# A nanobody against 3-hydroxyacyl-[acyl-carrier-protein] dehydratase

The surface that this nanobody covers on 3-hydroxyacyl-[acyl-carrier-protein] dehydratase from Actinomycetes consists mostly of loops rich in aromatic residues and proline, bordered by helix and strand. All structures and effects on binding described here are computed, and none has been tested by experiment.

Target sequence: MNDLSVRAVRAAVNVLVDTDPTAETPGSRTSLHITADEPCFEGHYPGFPILPGVCVIESVHRSALATHPERATVEHRLAAIETARFLQPVYPDDVITVDMSWQRRDGAWRCRAVVGNPRGESARVRLRYEPAESTP

Starting nanobody: QVKLEESGGGLVQAGRSLRLSCAASEHLDDFEIMGWFRQAPGKERESVAVIAVNFDLTSYADSVKGRFTISRDNAKKTLYLQMNSLKPEDTAVYYCAAKDLLTLNDWSWGQGTQVTVSS

Predicted starting complex, target first:
Amino acid sequence: MNDLSVRAVRAAVNVLVDTDPTAETPGSRTSLHITADEPCFEGHYPGFPILPGVCVIESVHRSALATHPERATVEHRLAAIETARFLQPVYPDDVITVDMSWQRRDGAWRCRAVVGNPRGESARVRLRYEPAESTP
Amino acid sequence: QVKLEESGGGLVQAGRSLRLSCAASEHLDDFEIMGWFRQAPGKERESVAVIAVNFDLTSYADSVKGRFTISRDNAKKTLYLQMNSLKPEDTAVYYCAAKDLLTLNDWSWGQGTQVTVSS
């Protein structure tokens, strides 16, 4: 998951609802304005500008890290992309929302994300996070 | 490595039709986008028709709109290009191409199939 193109999403993550880590069912919500000048639109695709699926996942990942229930106590890594389903394209200048629900399970945090835009749901993504085992 | 294998090219009179096929080594749902490209002698390779596989959303070059149709058969792992009302200007090597849903890689390309349209 360390593809350089994954870091090409420059849009700011605007936290709309931050996670309450004490809630029984933690949730969070963000928005991102995907402007037409995002690097990931270069060459993607001839006559057919849509946000690549890996860039949608990067947007979810950045949102998840920004609102991770334990972000204040320990750094977390993306351990797996468990599922990703793409339902509608994301176009240049779309504002997307990322609605996340969090579940702690088997020593890891799982994030179920629904990516939306004014036309409907764009994607559903499930990510698994584990504590980062820092080494020098 | 994805393998793409084109067939269906040949010599055809102007005004007639051909259907190109592209057999893929993987299920088509593994791709984010697939398409047909062409390269005429002395010209750069250009896109002809593309499909965003997950959305069945298509885009065509202006020169082929209304005459060409891209389609797919998931059970056969095959992408098609129906080419109607062919013109001598459509003469080219036609290539099938695909890009993986989560890949780090550029497009995968077939070997190409020649289409020659006689007046």

Residues are numbered sequentially along each chain, not by an antibody scheme. Every replacement is in the binder, and each mutant is compared with the reference, the best design up to that point.

## 1. Phe55Ile

Phe55, in CDR2, rests against the target's Phe86, Leu87, Gln88 and Pro89. The binder bearing Phe55Ile is predicted to engage the target far less tightly than the reference does. No reliable pose emerges, and the likely reason is that a smaller, branched side chain cannot cover this stretch as a flat ring does.

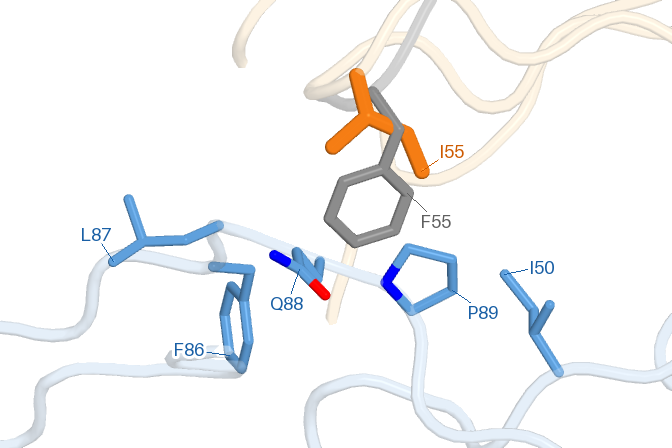
Phe55Ile, overlaid on the reference pose, with the old side chain gray, the new one orange, and target Ile50 and Phe86 to Pro89 blue. The close-ups each come from a single predicted structure, whose polar contacts are dashed; only those that persist from model to model count as bonds in the text.

## 2. Glu32Asp + Lys99Phe + Leu104Met

Glu32, in CDR1, touches target Pro52 and hydrogen-bonds to target Tyr45 and the Gly53 backbone. In CDR3, Lys99 bonds to target His44, while Leu104 has no steady partner. On this prediction, the replacements would make binding much weaker. The mutant cannot be placed with confidence. Shortening the acid and removing the amine may both cost hydrogen bonds.

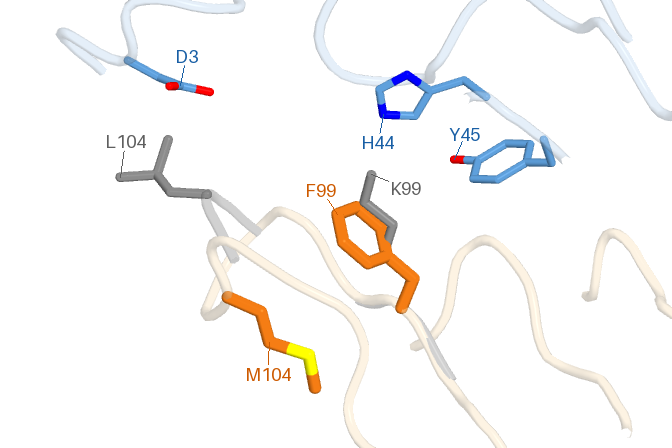
Leu104Met and Lys99Phe, overlaid on the reference pose, with target Asp3, His44 and Tyr45.

## 3. Trp107Tyr

Trp107, in CDR3, lies against target Tyr45. In the model, this mutant looks like an improvement, and it becomes the reference. Tyrosine keeps the contact, binder Lys99 now also leans on Tyr45, and target His44 gains packing from binder Leu104 and a hydrogen bond from Asn105. The smaller ring plausibly lets CDR3 settle closer.

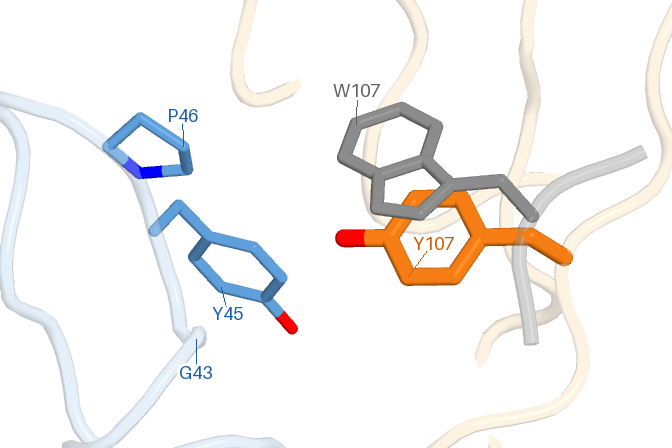
Trp107Tyr with target Gly43, Tyr45 and Pro46.

## 4. Ala52Phe + Leu57Val + Thr58Ile

In CDR2, Ala52 and Leu57 both touch target Phe48, while Thr58 makes no lasting contact. This mutant is expected to hold the target less tightly than the reference does. Phe52 reaches target Tyr45 as well as Phe48, and binder Leu101 gains a backbone bond to target Val54. However, binder Val50 and Ser59 lose their packing on Phe48, and framework Ser47 leaves target Pro46. The new ring may push its neighbours away.

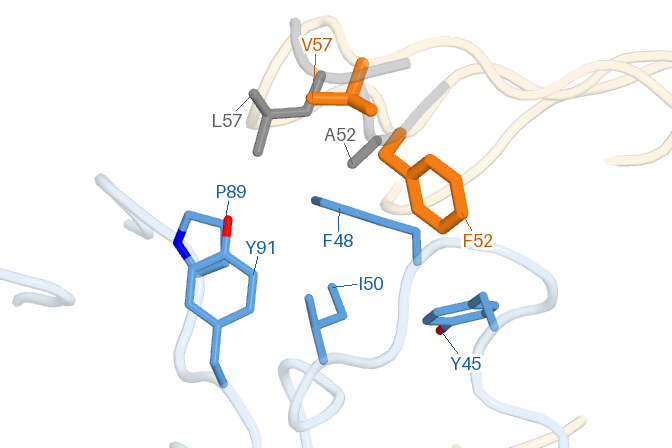
Ala52Phe and Leu57Val with target Tyr45, Phe48 and Pro89.

## 5. Leu102Phe + Tyr107Asn

Leu102, in CDR3, only grazes the target's helical Val54 and Ile57, and Tyr107 sits on target Tyr45. As computed, the pair would weaken binding greatly. No dependable pose is found. Crowding at 102 or the loss of the ring at 107 could be responsible.

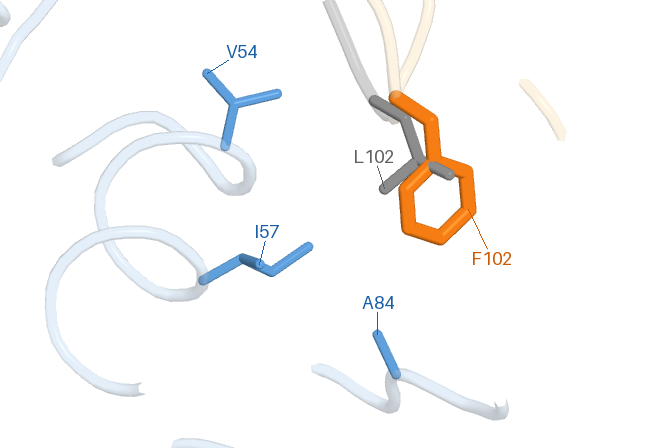
Leu102Phe with target Val54, Ile57 and Ala84.

## 6. Ala52Ile + Phe55Thr

Ala52 meets target Phe48, and Phe55 now covers target Ile50 as well as Phe86 to Pro89. The modelled mutant looks like a long step backward, and its position is uncertain. Losing the ring at 55 may be enough, as in the first mutant, though bulk at 52 could contribute.

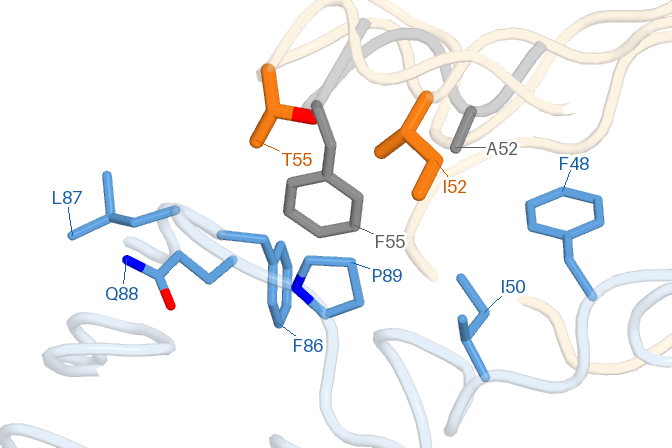
Phe55Thr and Ala52Ile with target Phe48, Ile50 and Phe86 to Pro89.

## 7. Leu101Ile + Thr103Ser

In CDR3, Leu101 contacts target Phe86, and Thr103 brushes target Val54. The binder bearing both replacements is predicted to engage the target more tightly, and becomes the reference. Ile101 keeps Phe86, adds target Gly53 and forms a backbone-to-backbone hydrogen bond with Val54, while binder Asn54 also reaches Phe86. Ser103 remains peripheral, which suggests, without proving, that the altered branching at 101 seats the loop better.

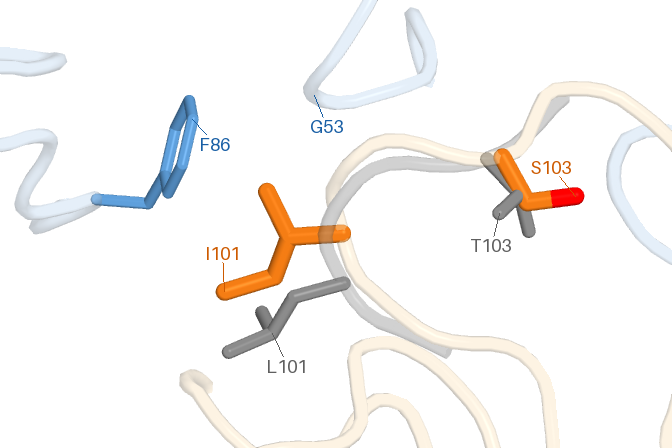
Leu101Ile and Thr103Ser with target Gly53 and Phe86.

## 8. Glu32Tyr + Ile33Met + Leu57Val

Glu32 bonds to target Tyr45 and Gly53, its neighbour Ile33 touches Tyr45, and Leu57 lies against target Phe48 and Pro89. On this prediction, binding would be much weaker. No convincing pose results. Tyrosine is probably a poor substitute for a carboxylate that accepts hydrogen bonds, although the other replacements may also cost packing.

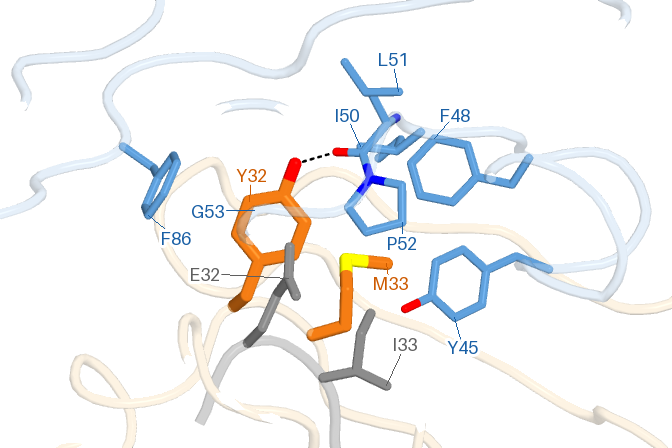
Glu32Tyr and Ile33Met with target Tyr45, Phe48, Pro52 and Gly53.

## 9. Glu32Arg + Phe55Asn

Glu32 sits by target Tyr45, Pro52 and Gly53, while Phe55 spans target Ile50 and Phe86 to Pro89. The computed result looks like a major setback, with no trustworthy placement. Either reversing the charge at 32 or putting a small polar amide on a largely nonpolar patch could explain it.

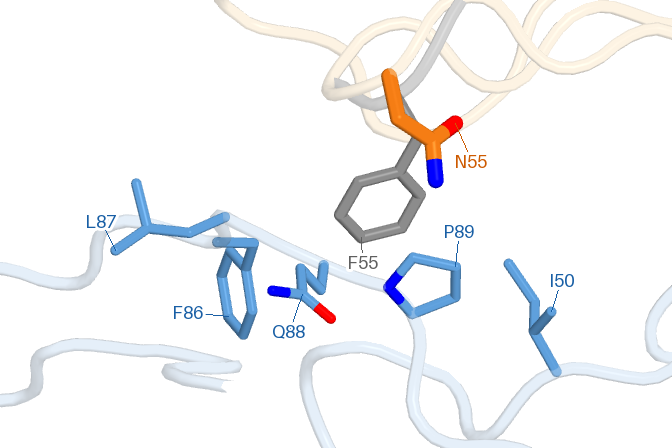
Phe55Asn, overlaid on the reference pose, with target Ile50 and Phe86 to Pro89.

## 10. Asn54Leu + Ile101Leu

Asn54 and Ile101 both touch target Phe86, and Ile101 also meets target Gly53 and the Val54 backbone. This mutant is modelled as binding less tightly than the reference. Leu54 scarcely reaches Phe86, and Leu101 keeps only that contact, although binder Ile33 gains target Phe48. Contacts that arrived with isoleucine leave with it, supporting a role for shape at 101, but Leu54 may share the blame.

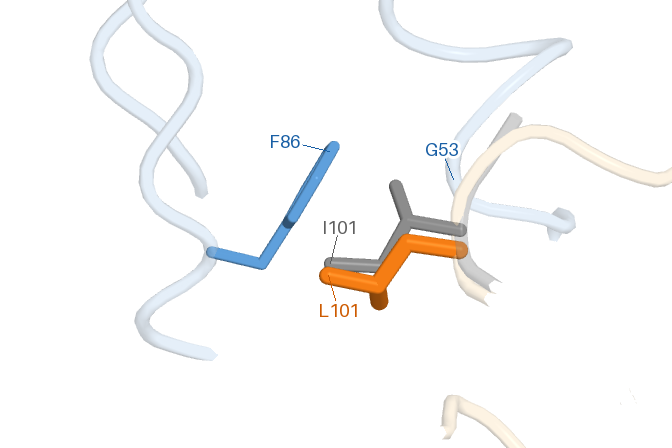
Ile101Leu with target Gly53 and Phe86.

## 11. Glu32Phe + Phe55Tyr + Ser59Leu

Glu32 bonds to target Tyr45 and Gly53, and Phe55 covers the patch around target Phe86. Ser59, in CDR2, bonds to the backbone of target Pro46 and touches Gly47 and Phe48 beside it. The replacements are predicted to make binding far weaker, and the pose is unresolved. Lost hydrogen bonds at 32 and 59 are a plausible cause, so tyrosine at 55 cannot be judged separately.

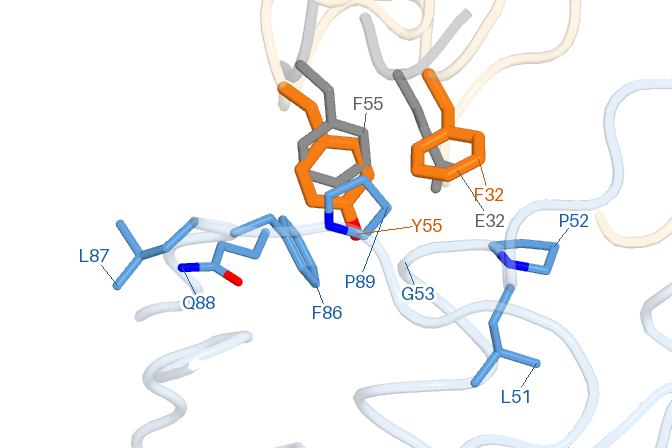
Phe55Tyr and Glu32Phe with target Pro52, Gly53 and Phe86 to Pro89.

## 12. Asn54Asp + Asp100Gly + Ile101His

Asn54 touches target Phe86, Ile101 meets target Gly53, Val54 and Phe86, and Asp100 in CDR3 has no steady partner. In the model, this mutant looks like an improvement and becomes the reference. Asp54 and His101 both keep Phe86, and His101 retains the Val54 backbone bond but not the packing on Gly53. Binder Leu102 gains a backbone-to-backbone bond with target Asp3. Glycine may let the loop bend toward Asp3, though no replacement is tested alone.

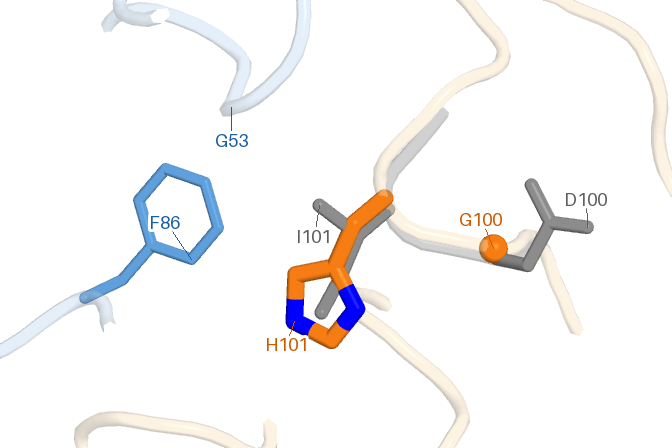
Ile101His and Asp100Gly with target Gly53 and Phe86.

## 13. Ser103Ala

Ser103 lies at the fringe of target Asp3 and Val54. The binder bearing Ser103Ala is predicted to engage the target about as tightly as the reference, which is retained. Asp3 loses its bond with binder Leu102 and its packing with Leu104, while binder Ile33 gains target Phe48. The serine hydroxyl appears to matter little.

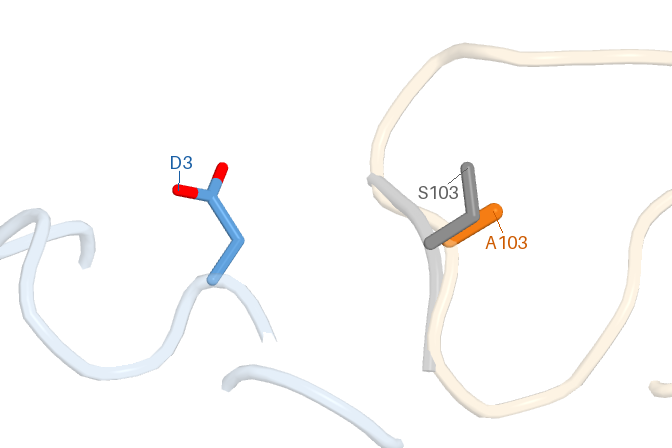
Ser103Ala with target Asp3.

## 14. Phe55Leu + Ser103Val + Leu104Glu

Phe55 covers the patch around target Phe86, and Ser103 skims target Asp3 and Val54. Leu104 now nestles among target Asp3, His44, Pro52 and Val54, its backbone bonding to the first two. On this prediction, the replacements would weaken binding severely. No pose is well supported. Burying a carboxylate beside Asp3 should be costly, as should losing the ring at 55.

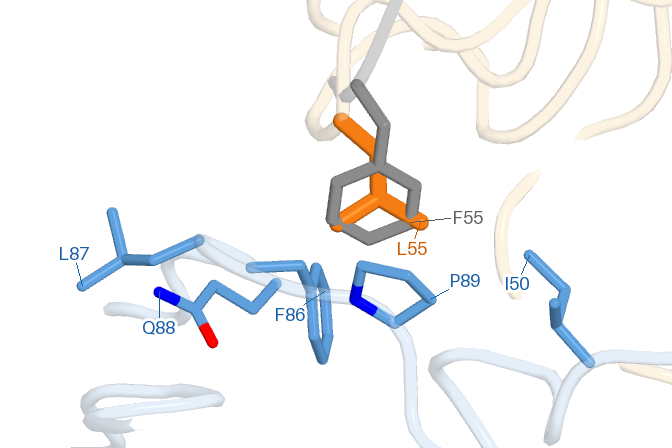
Phe55Leu with target Ile50 and Phe86 to Pro89.

## 15. Val50Tyr + Tyr107Met

Val50, in CDR2, contacts target Phe48, while Tyr107 by now only grazes target Tyr45. The modelled mutant looks like a step backward. Tyr50 spreads over target Tyr45, Pro46 and Phe48, and binder Ile33 gains Phe48, but Met107 finds no partner. Hydrogen bonds from binder Ser59 to Pro46 and from Lys99 to Tyr45 disappear, and the added packing apparently does not repay them.

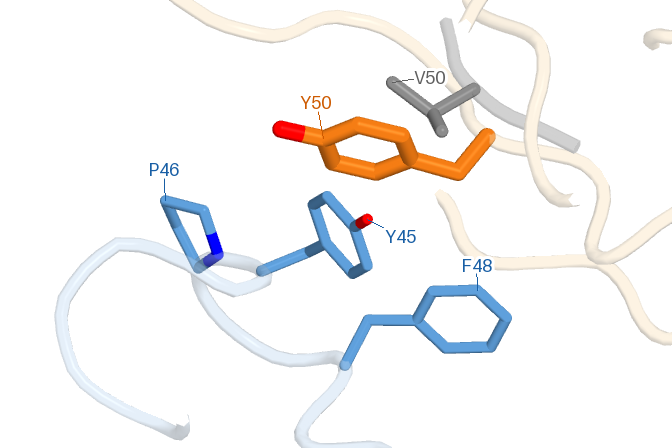
Val50Tyr with target Tyr45, Pro46 and Phe48.

## 16. Phe55Lys + Leu102Tyr + Leu104Ile

Phe55 lies on the target's Phe86 patch, Leu102 shares a backbone bond with target Asp3, and Leu104 fits among target Asp3, His44, Pro52 and Val54. This mutant is expected to bind far less tightly than the reference, and cannot be placed reliably. A charge in place of the ring at 55 is a likely cause, though the CDR3 replacements may add to it.

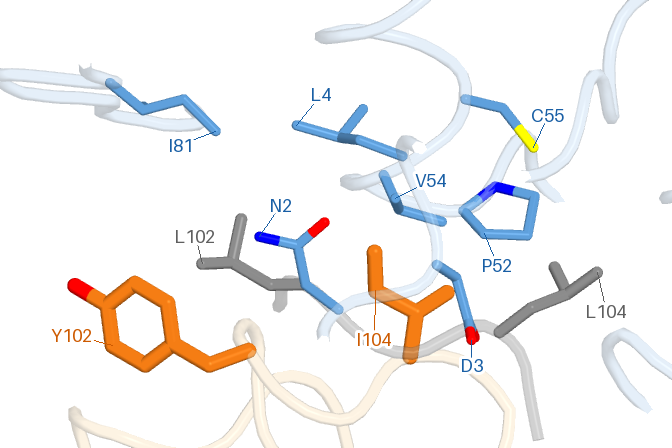
Leu104Ile and Leu102Tyr, overlaid on the reference pose, with target Asp3, Pro52 and Val54.

## 17. Phe55Ile

This replacement recurs in a reference with a remodelled CDR3, where Phe55 touches target Ile50 and Phe86 to Pro89. As computed, it would again make binding far weaker. Ile55 keeps only Pro89. Binder Asp54 leaves target Phe86, and binder Leu102 and Leu104 lose their bonds to target Asp3, although Ile33 gains target Phe48. The ring therefore seems to steady contacts well beyond its own.

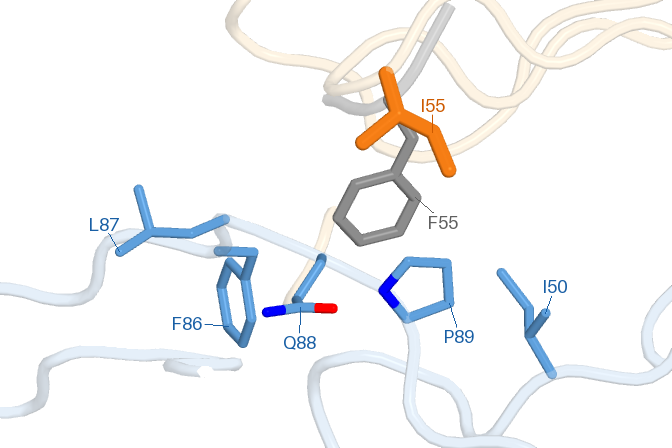
Phe55Ile with target Ile50 and Phe86 to Pro89.

## The resulting design

The best design is mutant 12, predicted to bind far better than the starting nanobody. It carries Asn54Asp + Asp100Gly + Leu101His + Thr103Ser + Trp107Tyr.

Final sequence: QVKLEESGGGLVQAGRSLRLSCAASEHLDDFEIMGWFRQAPGKERESVAVIAVDFDLTSYADSVKGRFTISRDNAKKTLYLQMNSLKPEDTAVYYCAAKGHLSLNDYSWGQGTQVTVSS

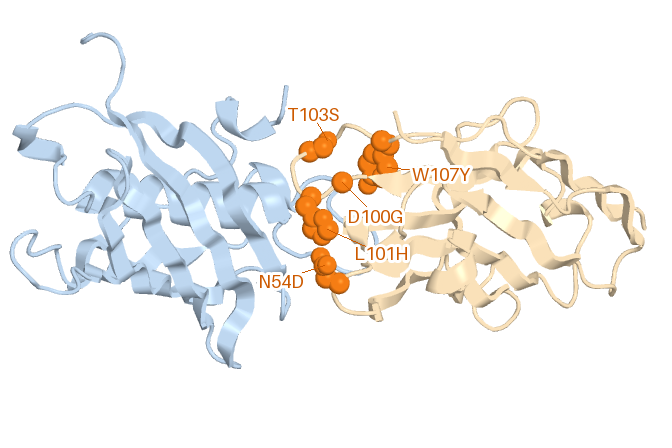
The final complex, with the target pale blue, the binder pale orange and the side chains that differ from the start as orange spheres.

## What this target wants

The predictions most clearly favor phenylalanine at binder position 55, spread over target Ile50 and Phe86 to Pro89. They also favor keeping the binder's polar anchors: Glu32 and Ser59 for the target backbone at Gly53 and Pro46, and Lys99 and Asn105 for target Tyr45 and His44. That evidence is less direct, since the first three change only alongside other residues and Asn105 is never replaced.

In CDR3, the favored arrangement has glycine at 100, histidine or isoleucine at 101, a small residue at 103, leucine at 102 and 104, and tyrosine rather than tryptophan at 107. The loop seems to do best when its backbone bonds to target Asp3, His44 and Val54.

Around target Phe48, the models prefer the binder's modest nonpolar Val50, Ala52 and Leu57. They disfavor losing the ring at 55, and combinations that put large rings at 50 or 52 or trade hydrogen bonds for extra bulk.